# Swapping side chains on a nanobody against a Clostridium sigma factor

The target, a sigma factor from Clostridium: MNDKEVVRCLKEREQKGIEILIDKYGKLIYGVIKYTINKKDSESDFEDIFYEVLMKIWDSIIEYDEEKSVLRNFIISITKYTAI

The starting nanobody, numbered sequentially along its chain: EVQLLESGGGEVQPGGSLRLSCAASGFTLSDYAMSWYRQAPGKQREWVSVILRSGRTFYAESVKGRFTISRDNAKNTLYLQMSSLRAEDTAVYYCAKLAEGSYPIRESDFDYWGQGTLVTVKP

Predicted structure:
């Protein structure tokens, strides 16, 4: 499963794009959140942040430019800013 | 024993409204993220909405602004208020409970499902 297919599905507003994103990048997103919220200990807070990250990726992918950044870095950036 | 029982489905005219209920037993509903899914004839089941443990809600783009998920913790019951109904909303609607330790994004993350309630929006 390559990044171009993930981006295409998300830009075409296909819900399966979220599942593909989680399959490929879910562990990365999880790890970045856990590392960033070191002082937030609630599983409820983690759940809120994780879902918010996915929705922000969904919304922001429309303006994602693969010539400016690779998808992995785009995801990390959104995840870090959301978890703060 | 965990059980989820949907009700409230029926026939409605385009533009009409329905309120679906999902009575939960065997667990405390507010301890888990809860979702509504739907399956139209001949199509795959698709996610509709989620309410997280915190009470935050999220919606599929196709229903945003028209559907409202909520819960009544005293009655241990999940709701889906549907308005401005369209023909494409015709489906069997299922409520689903998040599996312990999962994140509520994929259909496989939900371990218990109701039997469904049919919503028919007349052409």

All structures and effects on binding described here came from computational prediction, and none was measured in a laboratory.

## Design 1: S54D

By the model's reckoning, the S54D variant was a far weaker binder than the starting nanobody, which remained the incumbent. In the binder's CDR2, S54 had formed a hydrogen bond with target D48. The variant could not be placed reliably, probably because aspartate set one negative charge against another.

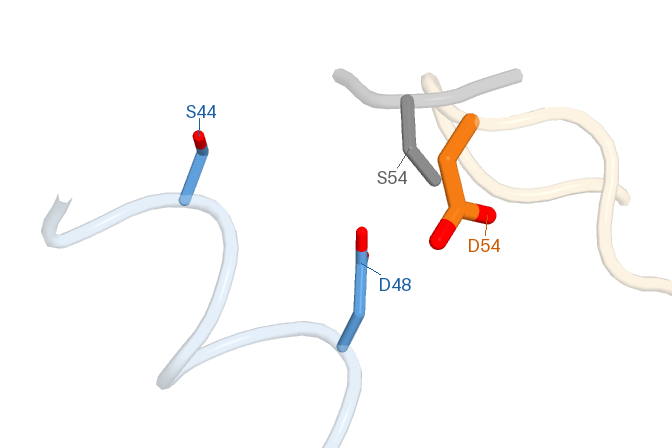
S54D beside target S44 and D48, with the old side chain in gray, the new one in orange and target residues in blue. These views use one predicted model apiece and draw its polar contacts as dashes; the text goes by what most predictions agree on, which may be fewer bonds.

## Design 2: F58I

With F58I, predicted target engagement fell far below the incumbent's. The ring of F58, in CDR2, had rested against target Y51 and M55, and isoleucine yielded no trustworthy complex. A shorter, branched side chain may have been unable to cover the same surface.

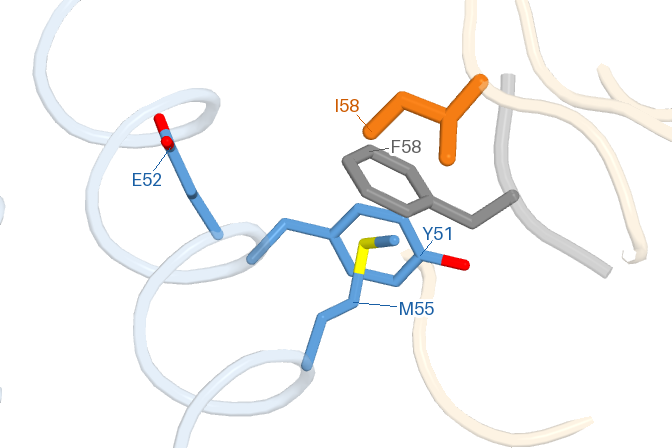
The F58I swap with target Y51, E52 and M55.

## Design 3: I105F

The I105F swap greatly boosted predicted affinity, and this design became the incumbent. In CDR3, I105 had touched target I18, I22, Y51 and L54. Phenylalanine kept I22 and Y51, gave up the other two and reached target F50, which suggested that a ring suited the target's neighbouring aromatic residues. The gain came even though binder E107 now lay near the similarly charged target E19.

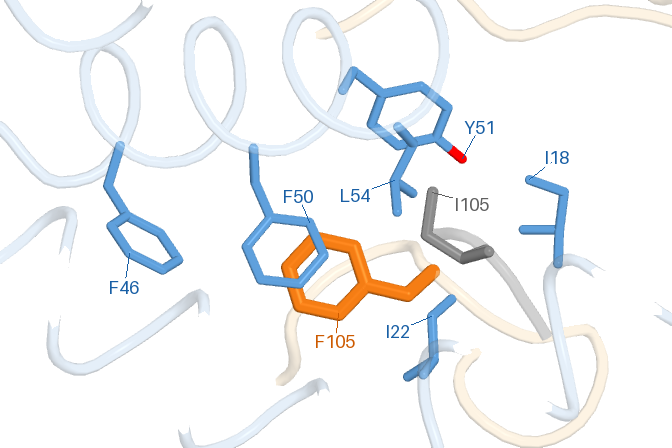
I105F among target I18, I22, F46, F50, Y51 and L54.

## Design 4: R53N

The bottom line on R53N was much poorer predicted binding, and the incumbent stayed. R53 in CDR2 had formed salt bridges with target E43 and E47, along with a backbone hydrogen bond to E47. Asparagine, short and neutral, could supply no salt bridge, a likely reason why the model found no convincing fit.

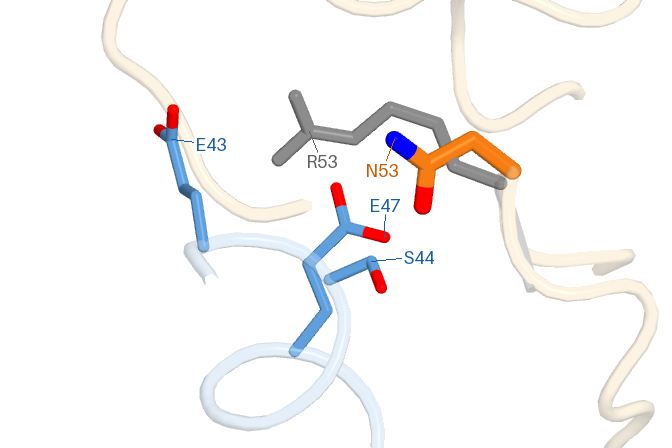
The R53N variant laid onto the earlier design's pose, with target E43, S44 and E47.

## Design 5: F58M

The model judged the F58M variant a far weaker binder than the incumbent, in which F58 lay against target Y51, E52 and M55. The variant's position on the target was uncertain. Methionine is hydrophobic too, but its flexible chain was apparently a poor substitute for a flat, rigid ring.

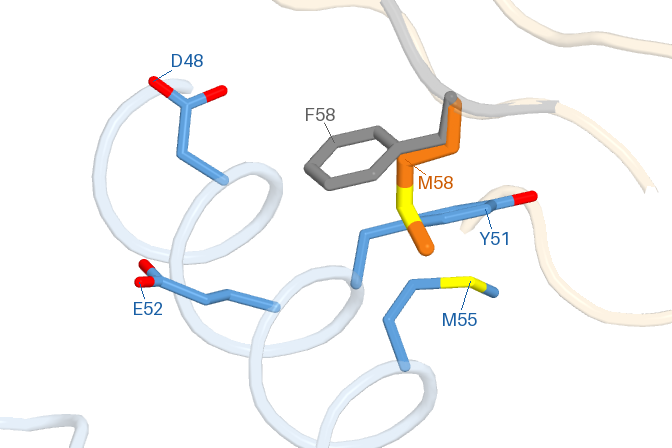
F58M alongside target D48, Y51, E52 and M55.

## Design 6: P104A

Modelled target engagement improved with P104A, which joined I105F in the incumbent. The CDR3 proline had contacted target E47 and Y51, with a backbone hydrogen bond to Y51, whereas alanine only grazed target I22 and F50. Meanwhile binder R53 and F105 both gained packing against target E47, and F105 lost target I22. The benefit may therefore have been indirect, with the removal of a rigid proline letting other residues settle differently.

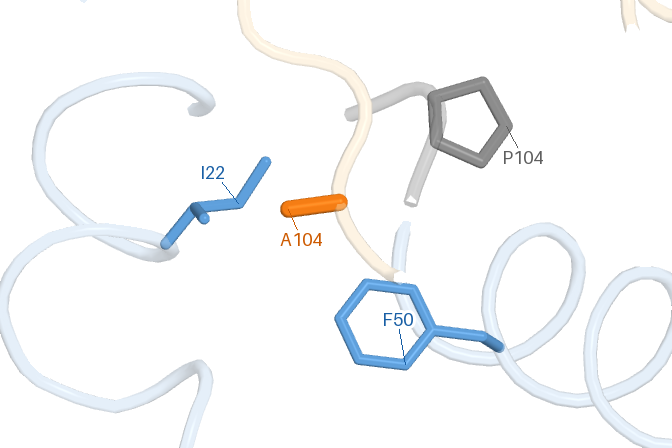
P104A with target I22 and F50, the old binder laid onto the new pose.

## Design 7: Y103W

The Y103W swap raised computed affinity and was carried forward with P104A and I105F. In CDR3, tyrosine had leaned on target Y30, F46 and F50. Tryptophan kept Y30 and F50 and traded F46 for target G26 and K27. Glycine leaves an open spot on a helix surface, and the larger double ring plausibly made use of that room.

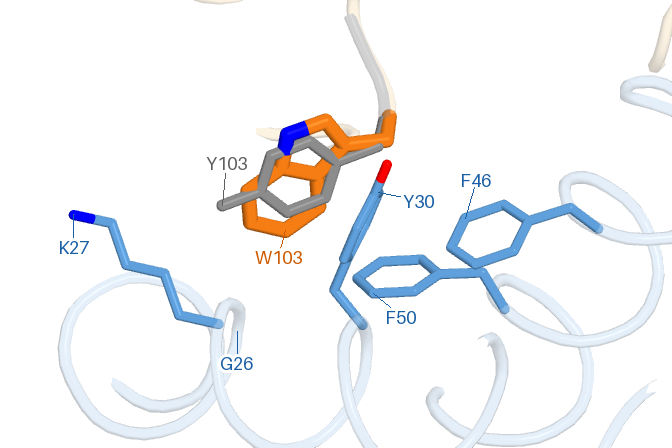
Y103W amid target G26, K27, Y30, F46 and F50.

## Design 8: F58L

For F58L, the verdict was much poorer predicted binding than the incumbent's. Leucine still reached target Y51 and M55 but lacked phenylalanine's contact with target E52, and binder R56 no longer packed against target D48. Together with isoleucine and methionine, this suggested that position 58 needed an aromatic shape as well as hydrophobicity.

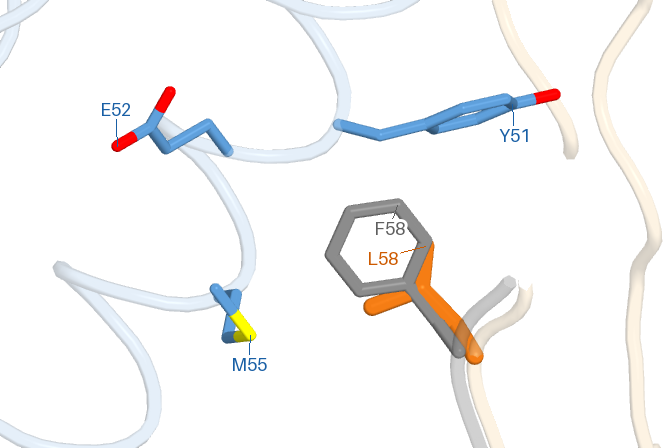
F58L next to target Y51, E52 and M55.

## Design 9: L52F

As the model saw it, the L52F variant bound far more weakly than the incumbent. L52 in CDR2 had nestled against target E47, D48 and Y51. No dependable arrangement emerged with phenylalanine, whose ring may have been too bulky for that space.

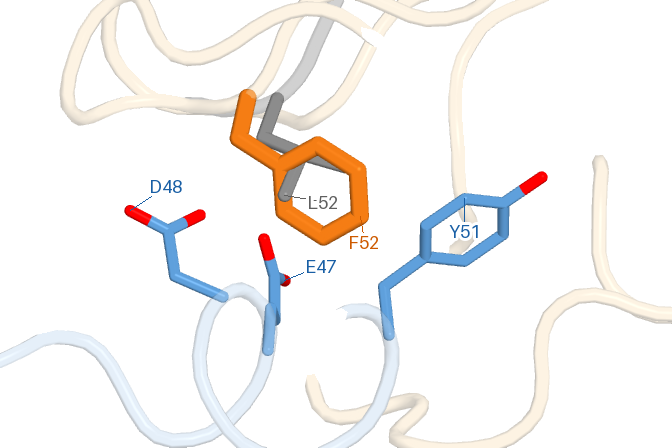
The L52F swap with target E47, D48 and Y51.

## Design 10: R56F

The effect of R56F on predicted engagement was a steep reduction, so the incumbent stood. R56 in CDR2 had lain along target D48 and formed a salt bridge with target E52. The variant had no reliable binding mode, presumably because an uncharged ring offered little to these two acidic residues.

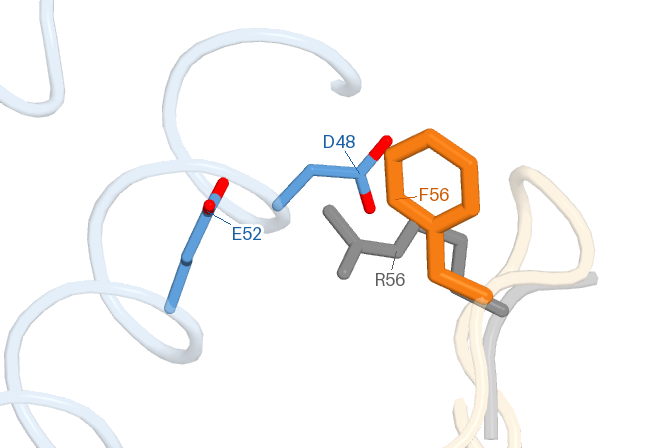
R56F near target D48 and E52.

## Design 11: F58M

The F58M swap, now made on a binder that also carried Y103W and P104A, again severely compromised predicted affinity. Phenylalanine's contacts with target Y51, E52 and M55 gave way to an uncertain complex. The changes in CDR3 did not appear to have relieved the need for this CDR2 ring.

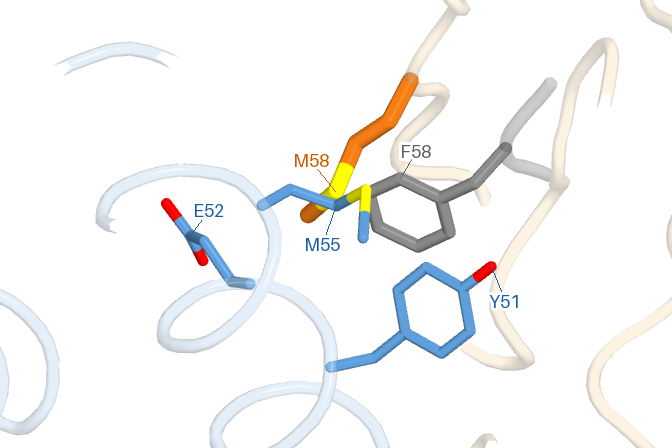
F58M shown with target Y51, E52 and M55.

## Design 12: L52N

The upshot of L52N was poorer modelled binding, and leucine was retained. Like leucine, asparagine packed against target E47 and Y51. It replaced the packing on target D48 with a hydrogen bond and made another to the backbone of E47. Elsewhere, binder W47 gained contact with target M55 and binder F58 with target D48, while binder E61 lost its packing on target W58 and its closeness to target D59. The new hydrogen bonds perhaps failed to repay the cost of removing a polar amide from water.

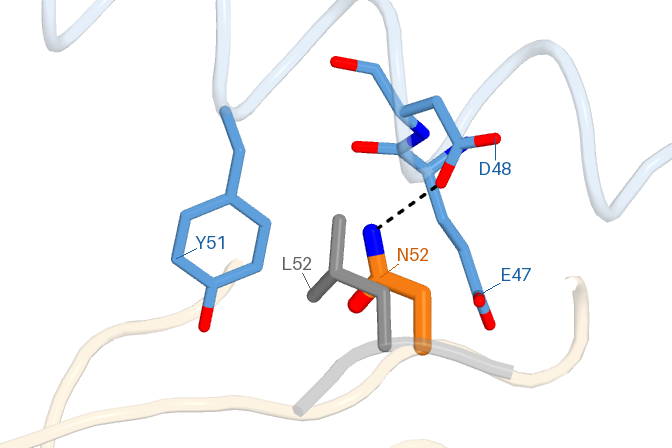
L52N beside target E47, D48 and Y51.

## Design 13: E107D

By the model's estimate, the E107D variant was a weaker binder than the incumbent. E107 in CDR3 had made a backbone hydrogen bond to target E19 despite their shared negative charge. Aspartate lost that bond while leaving the charges close, which may explain the decline even though binder W47 gained contact with target M55.

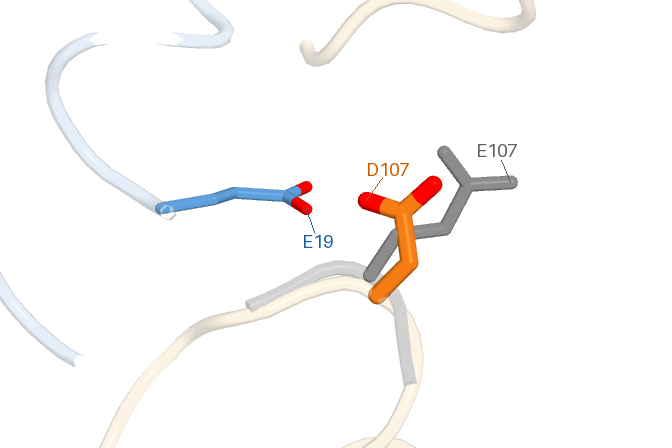
The E107D swap with target E19.

## Design 14: V50W

Predicted engagement dropped sharply with V50W, and the swap was set aside. The small V50 of CDR2 had sat against target Y51, as had binder W47, L52, F58 and F105. Tryptophan probably overfilled this crowded spot, and the model could not position the variant with confidence.

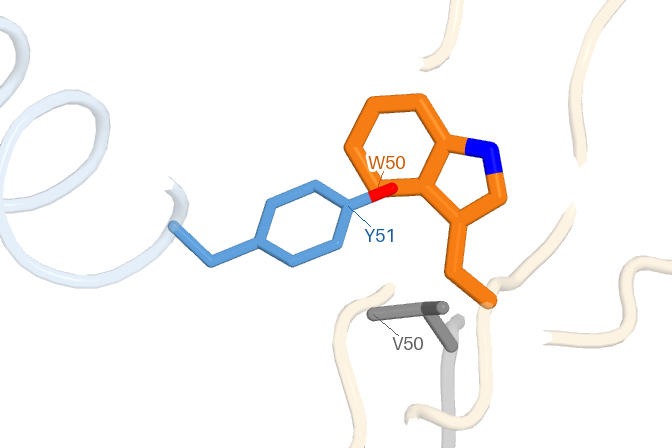
V50W next to target Y51.

## Design 15: W103D

The W103D swap cut computed affinity far below the incumbent's. Tryptophan had spread across target G26, K27, Y30 and F50, while aspartate gave no credible fit. Even with K27 nearby, a small charged group seemed ill suited to a patch that tyrosine and tryptophan had both covered with rings.

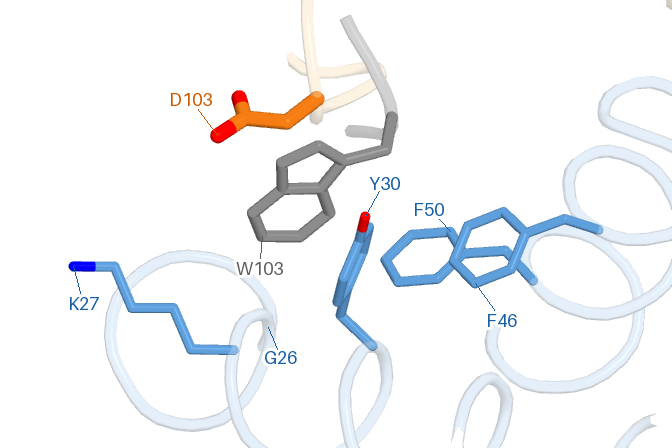
The W103D variant laid onto the earlier design's pose, with target G26, K27, Y30, F46 and F50.

## Design 16: S54A

The net result of S54A was poorer predicted binding, so serine stayed. Without the hydroxyl that had bonded to target D48, alanine merely brushed target S44 and D48. The loss was milder than with S54D, although that swap was made on an earlier incumbent. Both results fitted the idea that removing the hydrogen bond carried a cost and that a repelling charge added to it.

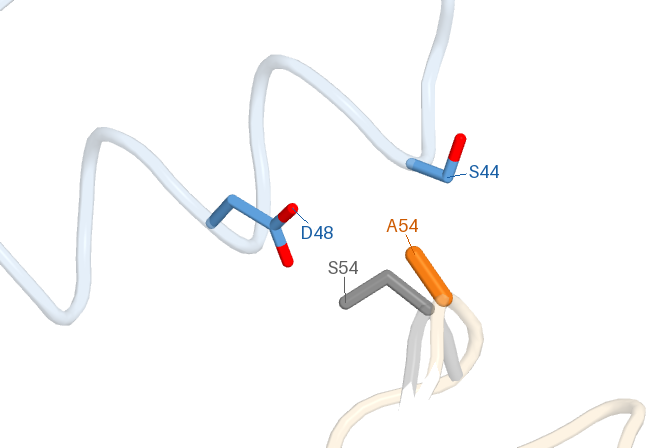
S54A alongside target S44 and D48.

## Design 17: R53Y

The model rated the R53Y variant a much weaker binder than the incumbent. Arginine had packed against target E43 and E47, with hydrogen bonds to both and a salt bridge to E47. Tyrosine left the binding geometry unresolved. Since a large neutral residue and the smaller asparagine both fared badly, positive charge was probably what mattered.

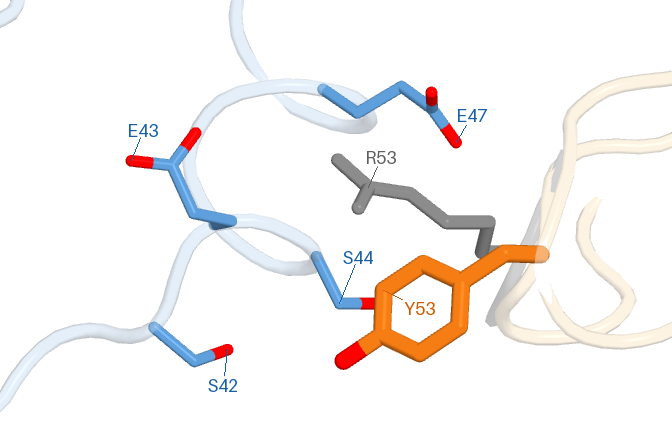
The R53Y variant laid onto the earlier design's pose, with target S42, E43, S44 and E47.

## Design 18: R106I

With R106I, modelled engagement was greatly reduced relative to the incumbent. R106 in CDR3 had stretched across target E19 and I22 and formed a salt bridge with target D23. Isoleucine lacked both the reach and the charge, which may be why no well-defined complex resulted.

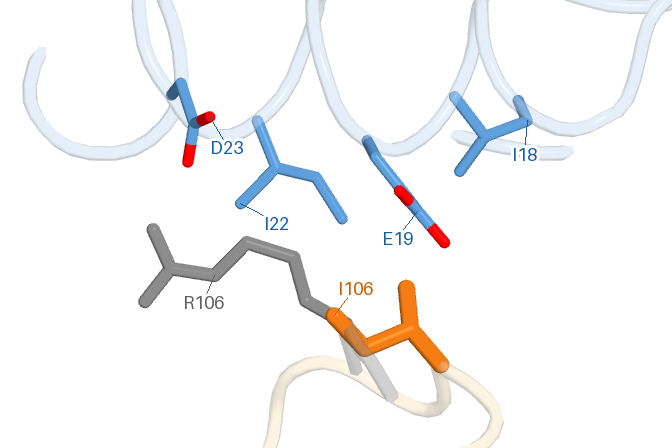
R106I among target I18, E19, I22 and D23.

## Design 19: R106Y

The R106Y swap badly weakened predicted affinity, leaving the incumbent unchanged. The variant's placement was too doubtful to assign contacts. Tyrosine offered more length than isoleucine and a hydroxyl, but it could not reproduce the salt bridge to target D23, again pointing to a need for charge.

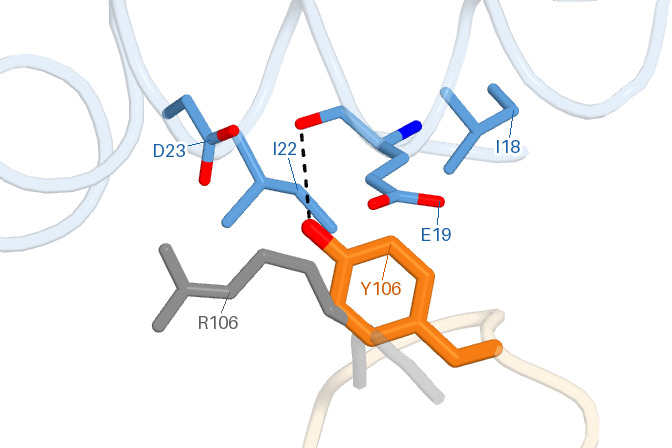
R106Y with target I18, E19, I22 and D23.

## Y103W+P104A+I105F

The best design overall was design 7, which carried Y103W+P104A+I105F, all in CDR3. It was predicted to bind far better than the starting nanobody, and its interface was modelled with confidence.

Its sequence: EVQLLESGGGEVQPGGSLRLSCAASGFTLSDYAMSWYRQAPGKQREWVSVILRSGRTFYAESVKGRFTISRDNAKNTLYLQMSSLRAEDTAVYYCAKLAEGSWAFRESDFDYWGQGTLVTVKP

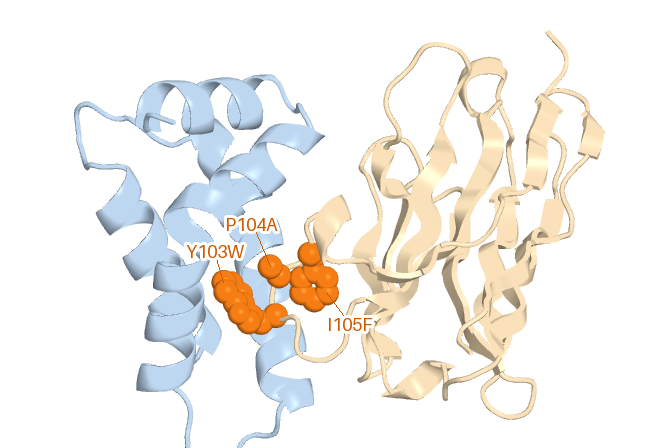
The whole final complex, with the target in pale blue, the binder in pale orange and the side chains of Y103W+P104A+I105F as orange spheres.

## What the target wanted from a binder

The predictions favored aromatic side chains against the target's exposed helical surface: tryptophan at binder position 103 over target Y30 and F50, phenylalanine at 105 against target F50 and Y51, and phenylalanine at 58 against target Y51 and M55. Alanine was preferred to proline at 104. Near target Y51, binder V50 and L52 did better than larger rings, and L52 also beat polar asparagine.

Around this core, the predictions favored partners for the target's acidic residues. Binder R53, R56 and R106 formed salt bridges with target E47, E52 and D23, respectively. Binder S54 hydrogen-bonded to target D48, and binder E107 made a backbone hydrogen bond to target E19 that aspartate did not keep. Framework residues W47 and E61 also contacted the target but were never varied, so their importance remained untested.

The swaps to avoid, according to the model, were those that replaced these arginines with neutral residues, removed the hydroxyl at 54, put an acid at 54 or 103, crowded positions 50 or 52, or exchanged the ring at 58 for a non-aromatic side chain.